# A nanobody against Rhodobacterales dihydrodipicolinate reductase

A phenylalanine on a loop marks this site on dihydrodipicolinate reductase from Rhodobacterales. Beside it, β-strands present a hydrophobic patch bordered by polar and charged side chains. All structures here are modeled, so every effect on binding is a prediction, not a measurement.

Target sequence: MCPKTNRFPPTVNAMSVPMALVLVMSLATPCWAQGTQNIRTRDEFLALVEGARLSTLGMVMRIRGDGSITGRAFGTPLRGTWDWSDTYFCSALRFGGRNHARNCQTVMVISHTLRMTEDEGRGLFTDFWLRR

Starting nanobody: QVQLVESGGGLVQAGDSLRLSCAASGLTSSKSRMGWFRQAPGREREFVASIYGSDGATYGTDSVKGRFAISRDNAKNTMYLQMNSLKPEDTAVYYCAAAEGSPAMPSFRYWGQGTQVTVSS

Here is the predicted structure of the unmutated complex.
Amino acid sequence: MCPKTNRFPPTVNAMSVPMALVLVMSLATPCWAQGTQNIRTRDEFLALVEGARLSTLGMVMRIRGDGSITGRAFGTPLRGTWDWSDTYFCSALRFGGRNHARNCQTVMVISHTLRMTEDEGRGLFTDFWLRR
Amino acid sequence: QVQLVESGGGLVQAGDSLRLSCAASGLTSSKSRMGWFRQAPGREREFVASIYGSDGATYGTDSVKGRFAISRDNAKNTMYLQMNSLKPEDTAVYYCAAAEGSPAMPSFRYWGQGTQVTVSS
Repeated sequence: MCPKTNRFPPTVNAMSVPMALVLVMSLATPCWAQGTQNIRTRDEFLALVEGARLSTLGMVMRIRGDGSITGRAFGTPLRGTWDWSDTYFCSALRFGGRNHARNCQTVMVISHTLRMTEDEGRGLFTDFWLRR
Repeated sequence: QVQLVESGGGLVQAGDSLRLSCAASGLTSSKSRMGWFRQAPGREREFVASIYGSDGATYGTDSVKGRFAISRDNAKNTMYLQMNSLKPEDTAVYYCAAAEGSPAMPSFRYWGQGTQVTVSS
């Protein structure tokens, strides 16, 4: 999973052992950082999304620090609110003439997308591209 | 496991009609949301129409309103797209999509392989 150079053999000693707390240079945990990150706080979340256009097939939206969401879904306006609760992004959207109940979602960066997984990580996920 | 298979595409002339079908298997509820997307060569995939659950509520993008109608036969677990007054700009691969449950986000999880529709002038 990690693109690591062969100049220094990747050792089992680098595998999640807290020795990285001690060392150095290397550098020990680049694998985890290379495209997957759980977003656990409101401030981390806003640093990613504020000012960005989040898009997926049939949908585009902007998420603002004042708790508002605006955009389009399936050719109609999308509006909503959000808050951050515990480690979750909790949103309530209106689109297609329907209100959708508040749902709290885990948020993860995967490569070039932001994955939101409903029902506190147990449900369906949606991947968004971030465009600025 | 959910599987979606589109059929009914083909080559037609401008002004003609065509009906696409999407046979679904593995969907556990007639309340599932289903929809059609299309992708022309060199363009991004775009939304065409969707149908919500068993109440049959439908929605279509502006460029197809009045010409395309989406429907669902729950007994056959099949969704249809009736395309009337076809235009060359409707030429695309058409994809069936589905989402189960009552998702909070307007997204689809399951996708078919697509069926080609070509409208000649």

Numbering is sequential along each chain rather than by an antibody scheme. The loop phenylalanine is target Phe74, which meets the binder's framework Phe47 and CDR3 residues Pro106 and Phe108. CDR3 also lies across the target's strands, while the binder's Phe37, Arg45 and Trp111 gather around target Leu57. This starting design is the current lead as the candidates begin.

## 1. Ala104Thr/Met105Ile

In CDR3, Ala104 rests against target Asn103 and Glu118, and Met105 against target Met61 and Leu93. Both hydrogen-bond to Glu118 through the backbone. The binder with Ala104Thr/Met105Ile should bind about as avidly as the current lead, which stays.

Ile105 reaches target Met59, Leu93, Thr126 and Phe128, but Thr104 shifts to target His100 and loses its bond to Glu118. Gains and losses may cancel.

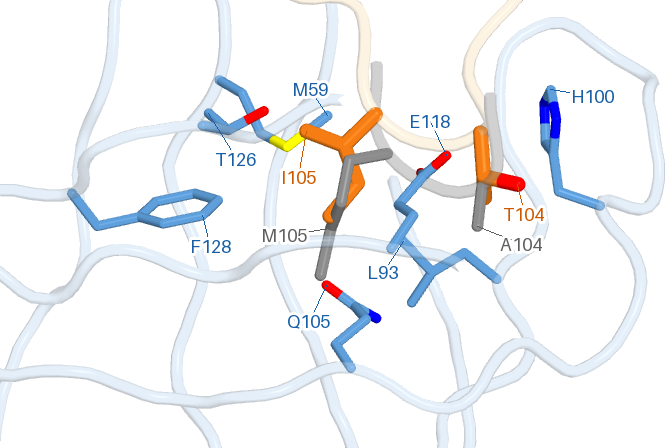
Met105Ile and Ala104Thr near target Met59, Leu93, His100 and Glu118, with old side chains gray, new ones orange and target residues blue. The close-ups each come from a single predicted structure, whose polar contacts are dashed; a bond that most other predictions lack is treated as absent in the text.

## 2. Tyr52Asp/Ala104Ser

Tyr52 in CDR2 only grazes target Phe74 and Phe95, while Ala104 sits against target Asn103 and Glu118. Tyr52Asp/Ala104Ser is predicted to have little effect on binding and is not kept.

Asp52 forms a salt bridge with target Arg98, and Ser104 adds a side-chain hydrogen bond to Glu118. Such polar contacts may barely repay the cost of displacing water.

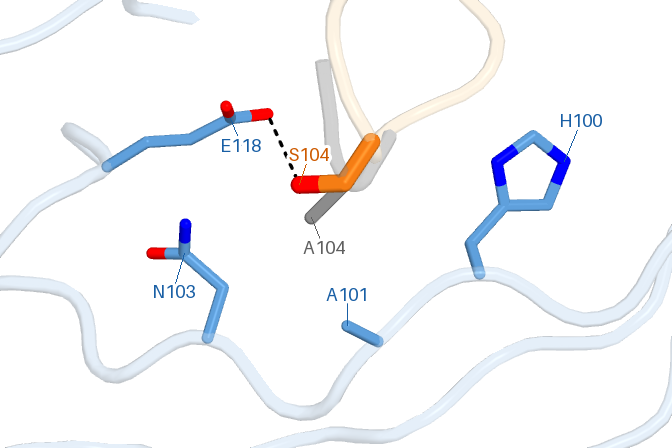
Ala104Ser near target His100, Asn103 and Glu118.

## 3. Tyr52Lys/Ala104Gly/Pro106Gly

Alongside edits at Tyr52 and Ala104, this candidate replaces CDR3's Pro106, which nestles among target Met59, Ala73, Phe74, Leu78 and Phe95. With these edits, predicted affinity falls steeply.

No reliable complex emerges. The glycines probably remove hydrophobic contact and loosen the loop, and Lys52 may repel target Arg98, but these effects cannot be separated.

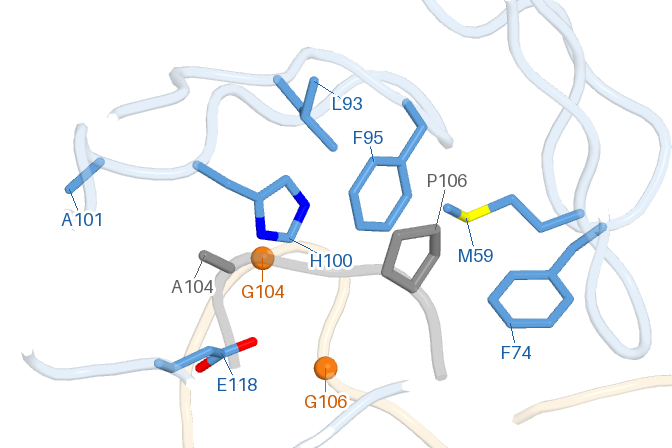
Pro106Gly and Ala104Gly, laid onto the earlier design's pose, near target Met59, Phe74, Phe95 and Glu118.

## 4. Pro106Gly/Ser107Asp

Pro106 occupies the hydrophobic patch, and its neighbor Ser107 hydrogen-bonds to target Thr126. The Pro106Gly/Ser107Asp variant is expected to be far less able to bind.

Its placement on the target is uncertain. Emptying the patch and bringing a charge to its edge are both plausible causes.

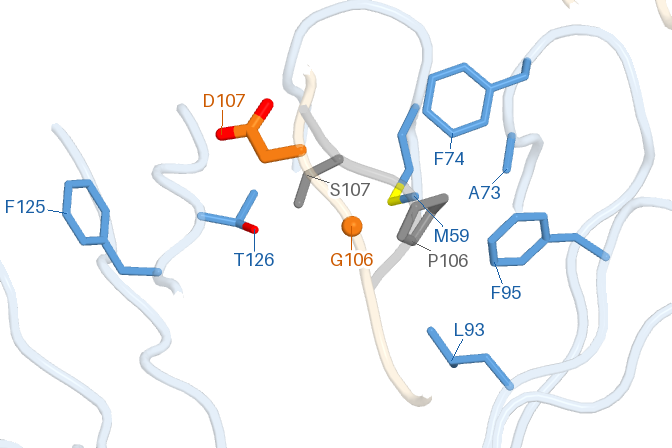
Pro106Gly and Ser107Asp near target Met59, Phe74, Phe95 and Thr126.

## 5. Tyr52Arg/Ala104Ser/Pro106Lys

These edits replace the lightly engaged Tyr52, Ala104 beside target Glu118, and Pro106 between target Met59 and Phe95. This binder should bind much less avidly than the current lead.

The modeling yields no dependable arrangement. Ala104Ser was tolerated in candidate 2, so suspicion falls on the new positive charges, particularly a lysine among nonpolar side chains.

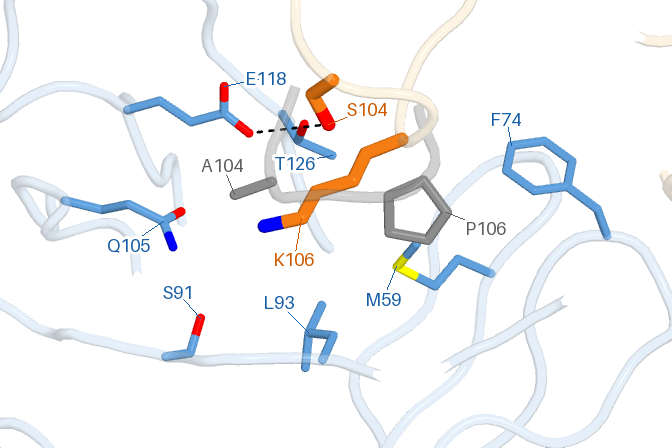
Pro106Lys and Ala104Ser near target Met59, Phe74, Leu93 and Glu118.

## 6. Tyr52Thr/Ala104Ile/Met105Ile

Tyr52 brushes target Phe74 and Phe95, while Ala104 and Met105 hold target Glu118 through their backbone. Tyr52Thr/Ala104Ile/Met105Ile weakens predicted binding.

There is no trustworthy pose to interpret. Ile105 was tolerated in candidate 1, so the cause may be Thr52 or a bulky isoleucine crowding position 104.

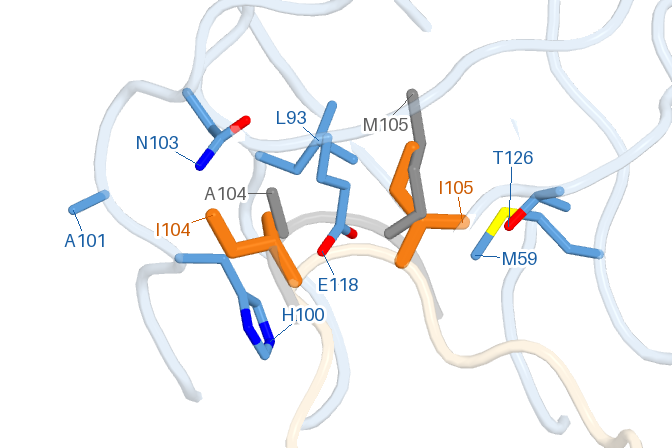
Met105Ile and Ala104Ile near target Met59, Leu93, Asn103 and Glu118.

## 7. Gly101Phe/Arg109His

In CDR3, Gly101 has no lasting contact with the target, and Arg109 leans on target Leu124. With Gly101Phe/Arg109His, predicted affinity rises, and this becomes the current lead.

His109 keeps the Leu124 contact, Phe101 skims the same residue, and framework Phe37 now meets target Phe74. Replacing glycine may steady the loop, though neither edit is tested alone.

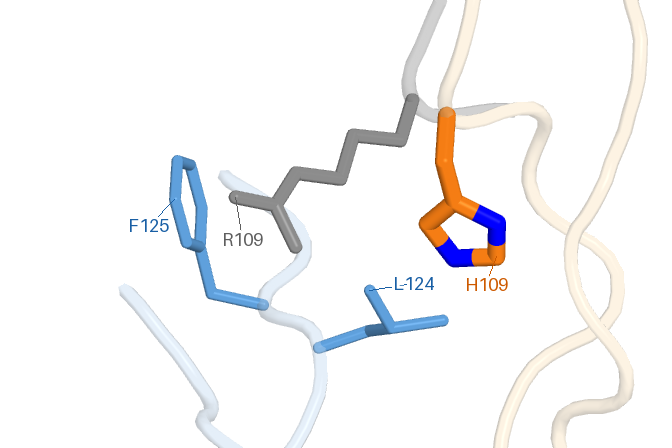
Arg109His near target Leu124 and Phe125.

## 8. Phe101Arg/Pro106Tyr

Phe101 lightly contacts target Leu124, and Pro106 lies against target Met59, Ala73, Phe74 and Phe95. The Phe101Arg/Pro106Tyr variant is expected to be about as able to bind, so the current lead stays.

Arg101 finds no stable partner. Tyr106 extends toward target Leu93, Met116 and Phe128 and hydrogen-bonds to target Ser91 and Gln105. These contacts may compensate for those the proline made.

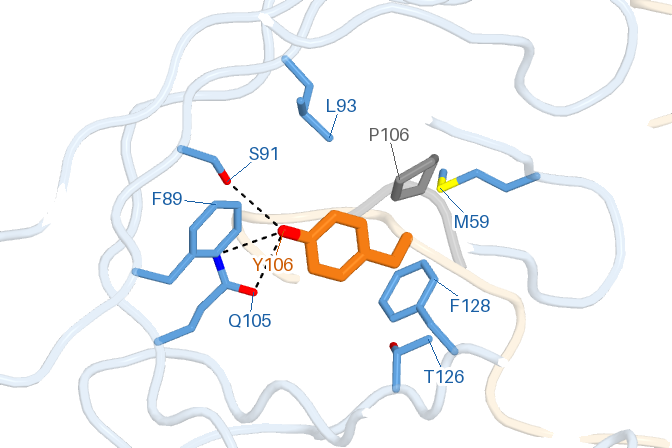
Pro106Tyr near target Met59, Ser91, Leu93, Gln105 and Phe128.

## 9. Glu100Leu/Pro103Ala

In CDR3, Glu100 rests on target Leu124, while Pro103 hovers near target His100, Ala101, Asn103 and Glu118. The binder with Glu100Leu/Pro103Ala should bind more avidly and becomes the current lead.

Leu100 makes no consistent contact, but the Ala103 backbone hydrogen-bonds to target His100. Binder Phe101 settles against target Arg98, whose salt bridge with binder Asp55 is lost. Removing proline frees a backbone NH and may let the loop fit better, although Leu100 could also contribute.

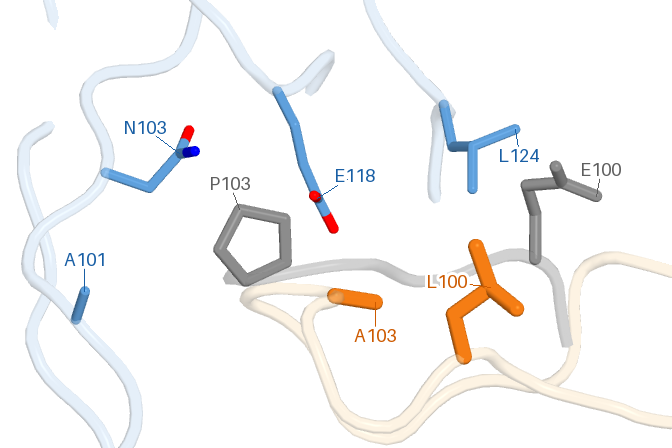
Pro103Ala and Glu100Leu near target Asn103, Glu118 and Leu124.

## 10. Ala103His/Met105His/Tyr110Val

Ala103 bonds to target His100, Met105 contacts target Met61 and Glu118, and Tyr110 in CDR3 grazes target Leu124. Together these edits greatly weaken predicted binding.

His103 switches its backbone bond to Glu118, His105 hydrogen-bonds to target Gln105 and Thr126, and Val110 loses touch with the target. Binder Phe101 leaves target Arg98. A displaced loop and a polar ring near the hydrophobic patch may outweigh the new bonds.

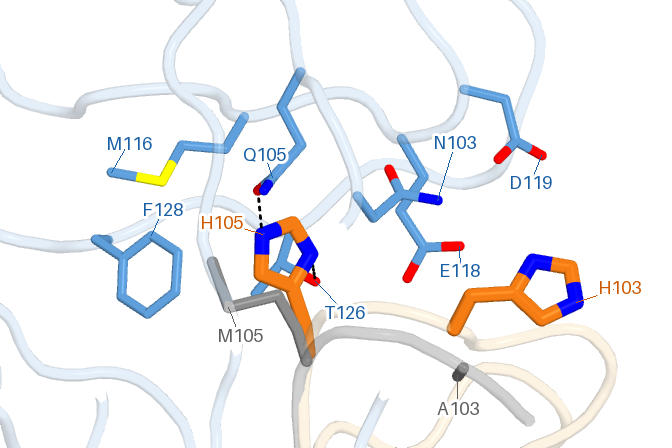
Met105His and Ala103His near target Gln105, Glu118, Thr126 and Phe128.

## 11. Pro106Ile

In the current lead, Pro106 touches target Met59, Ala73, Leu78 and Phe95. With Pro106Ile alone, predicted affinity falls sharply.

Ile106 keeps only Met59 and Phe95, and binder Phe101 comes away from target Arg98. Hydrophobicity is apparently not enough. Proline probably suits both the patch and the loop's shape, whereas the tyrosine in candidate 8 found compensating contacts.

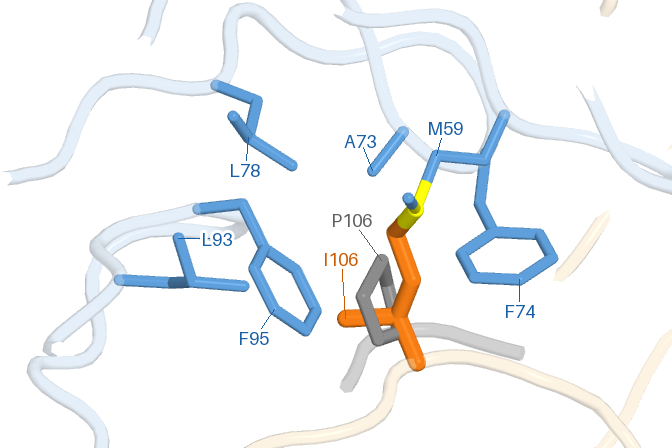
Pro106Ile near target Met59, Ala73, Leu78 and Phe95.

## 12. Met105Ile

Met105 lies against target Met61, with its backbone bonded to target Glu118. The Met105Ile variant is expected to be better able to bind and becomes the current lead.

Ile105 preserves that bond and moves onto target Met59 and Thr126. Its branched, less flexible side chain may fit the strands more snugly. In candidates 1 and 6, accompanying edits or the earlier loop sequence may have masked this benefit.

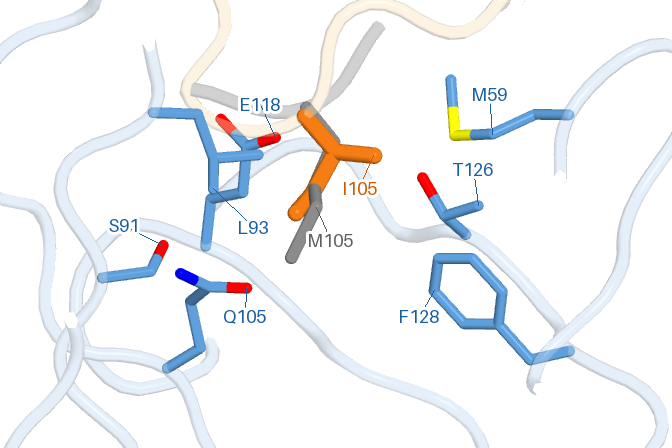
Met105Ile near target Met59, Leu93, Glu118 and Thr126.

## 13. Ala103Ser/Phe108Ile

Ala103 holds target His100 through its backbone, and Phe108 lies against target Phe74. The binder with Ala103Ser/Phe108Ile should bind far less avidly than the current lead.

Ser103 bonds to target Glu118 instead, and Ile108 still reaches Phe74. Hydrogen bonds from binder Phe101 to target His100 and from binder His109 to target Thr126 disappear, suggesting that either edit, or both, shifts CDR3.

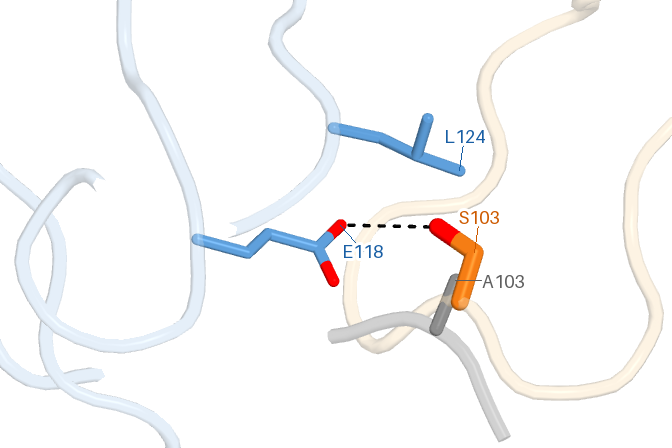
Ala103Ser near target Glu118 and Leu124.

## 14. Ser50Tyr/Tyr59Asn/Ser107Ala

In CDR2, Ser50 just reaches target Phe74, and Tyr59 covers target Phe74 and Gly75. In CDR3, Ser107 hydrogen-bonds to target Thr126. Ser50Tyr/Tyr59Asn/Ser107Ala improves predicted binding and is carried forward.

Tyr50 now presses against Phe74, while Asn59 hydrogen-bonds to that residue's backbone. Ala107 only skims target Met59 and Thr126. A fuller grip on Phe74 is a likely explanation, but the edits share the credit.

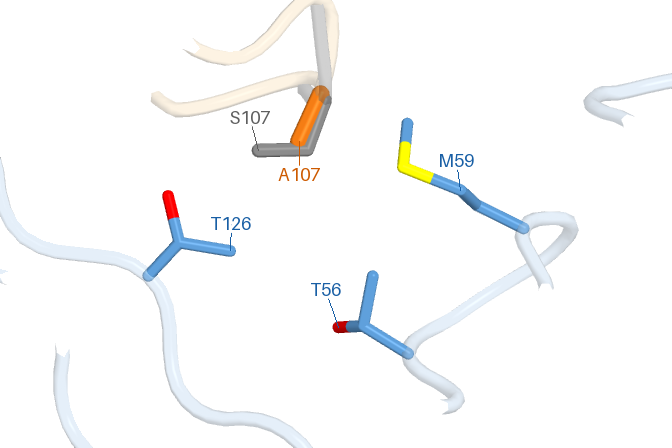
Ser107Ala near target Thr56, Met59 and Thr126.

## 15. Phe108Met

Phe108 is one of the binder's aromatic residues surrounding target Phe74. With Phe108Met, predicted affinity falls.

Met108 keeps that contact, but binder Tyr110 leaves target Leu124, and binder Arg33 gains hydrogen bonds while approaching the like charge of target Arg98. A flexible chain probably supports Phe74 and the loop less well than a rigid ring.

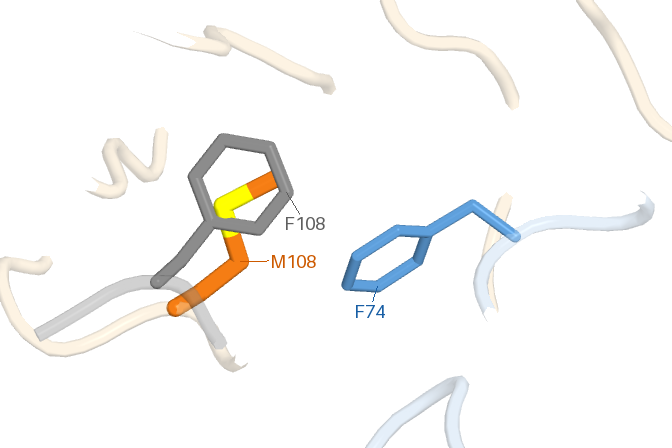
Phe108Met beside target Phe74.

## 16. Tyr50Leu/Phe108Ala

Tyr50 and Phe108 both present their rings to target Phe74. The Tyr50Leu/Phe108Ala variant is expected to be much less able to bind.

Leu50 and Ala108 still touch Phe74, but smaller side chains probably enclose it poorly. Binder Phe101 also loses its bond to target His100, and binder Tyr110 its contact with target Leu124.

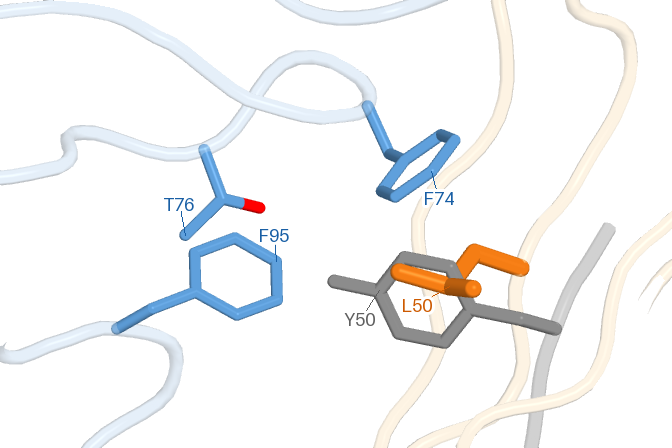
Tyr50Leu near target Phe74, Thr76 and Phe95.

## 17. Tyr110Pro

Tyr110, at the end of CDR3, rests against target Leu124. The binder with Tyr110Pro should bind far less avidly than the current lead.

The complex cannot be modeled with confidence. Proline removes the aromatic side chain and a backbone NH, which may distort the base of the loop.

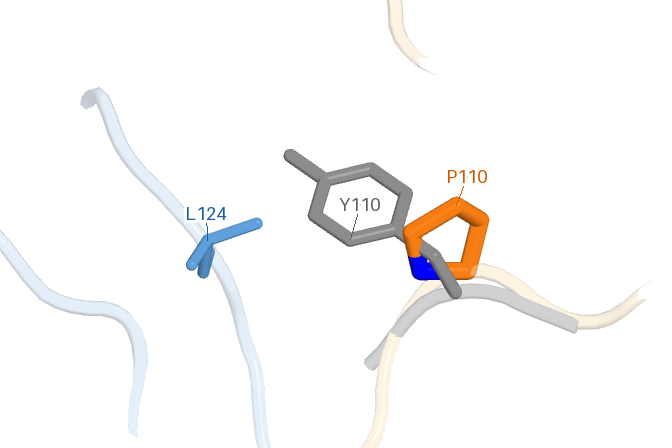
Tyr110Pro, laid onto the earlier design's pose, near target Leu124.

## What the predictions favor

The best design is candidate 14, which carries Ser50Tyr, Tyr59Asn, Glu100Leu, Gly101Phe, Pro103Ala, Met105Ile, Ser107Ala and Arg109His. Its interface is confidently modeled, and it is predicted to bind far better than the starting nanobody.

Final nanobody: QVQLVESGGGLVQAGDSLRLSCAASGLTSSKSRMGWFRQAPGREREFVAYIYGSDGATNGTDSVKGRFAISRDNAKNTMYLQMNSLKPEDTAVYYCAAALFSAAIPAFHYWGQGTQVTVSS

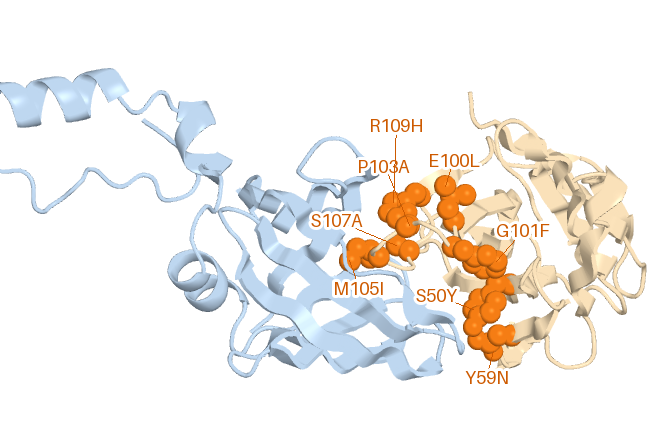
The final complex, with the target pale blue, the binder pale orange and side chains that differ from the start as orange spheres.

The predictions favor aromatic rings around target Phe74, supplied by binder Phe37, Phe47, Tyr50 and Phe108, with binder Asn59 bonding to its backbone. The framework also covers target Leu57.

Across the strands, they favor isoleucine at binder position 105, against target Met59 and Thr126, and proline at 106, against target Met59, Leu78 and Phe95. Tyrosine at 106 is tolerated in the one combination tried. Alanines at binder positions 103 and 104 accompany backbone hydrogen bonds to target His100 and Glu118. At the edges, binder Phe101 lies against target Arg98, while binder His109 and Tyr110 cover target Leu124.

The clearest edits to avoid are isoleucine at binder position 106, methionine at 108 and proline at 110. Glycine or lysine at 106, and isoleucine or alanine at 108, also fare badly, though only tested in combination. Extra salt bridges and side-chain hydrogen bonds do not reliably help: the models favor close nonpolar fit and a CDR3 backbone placed to bond with the target.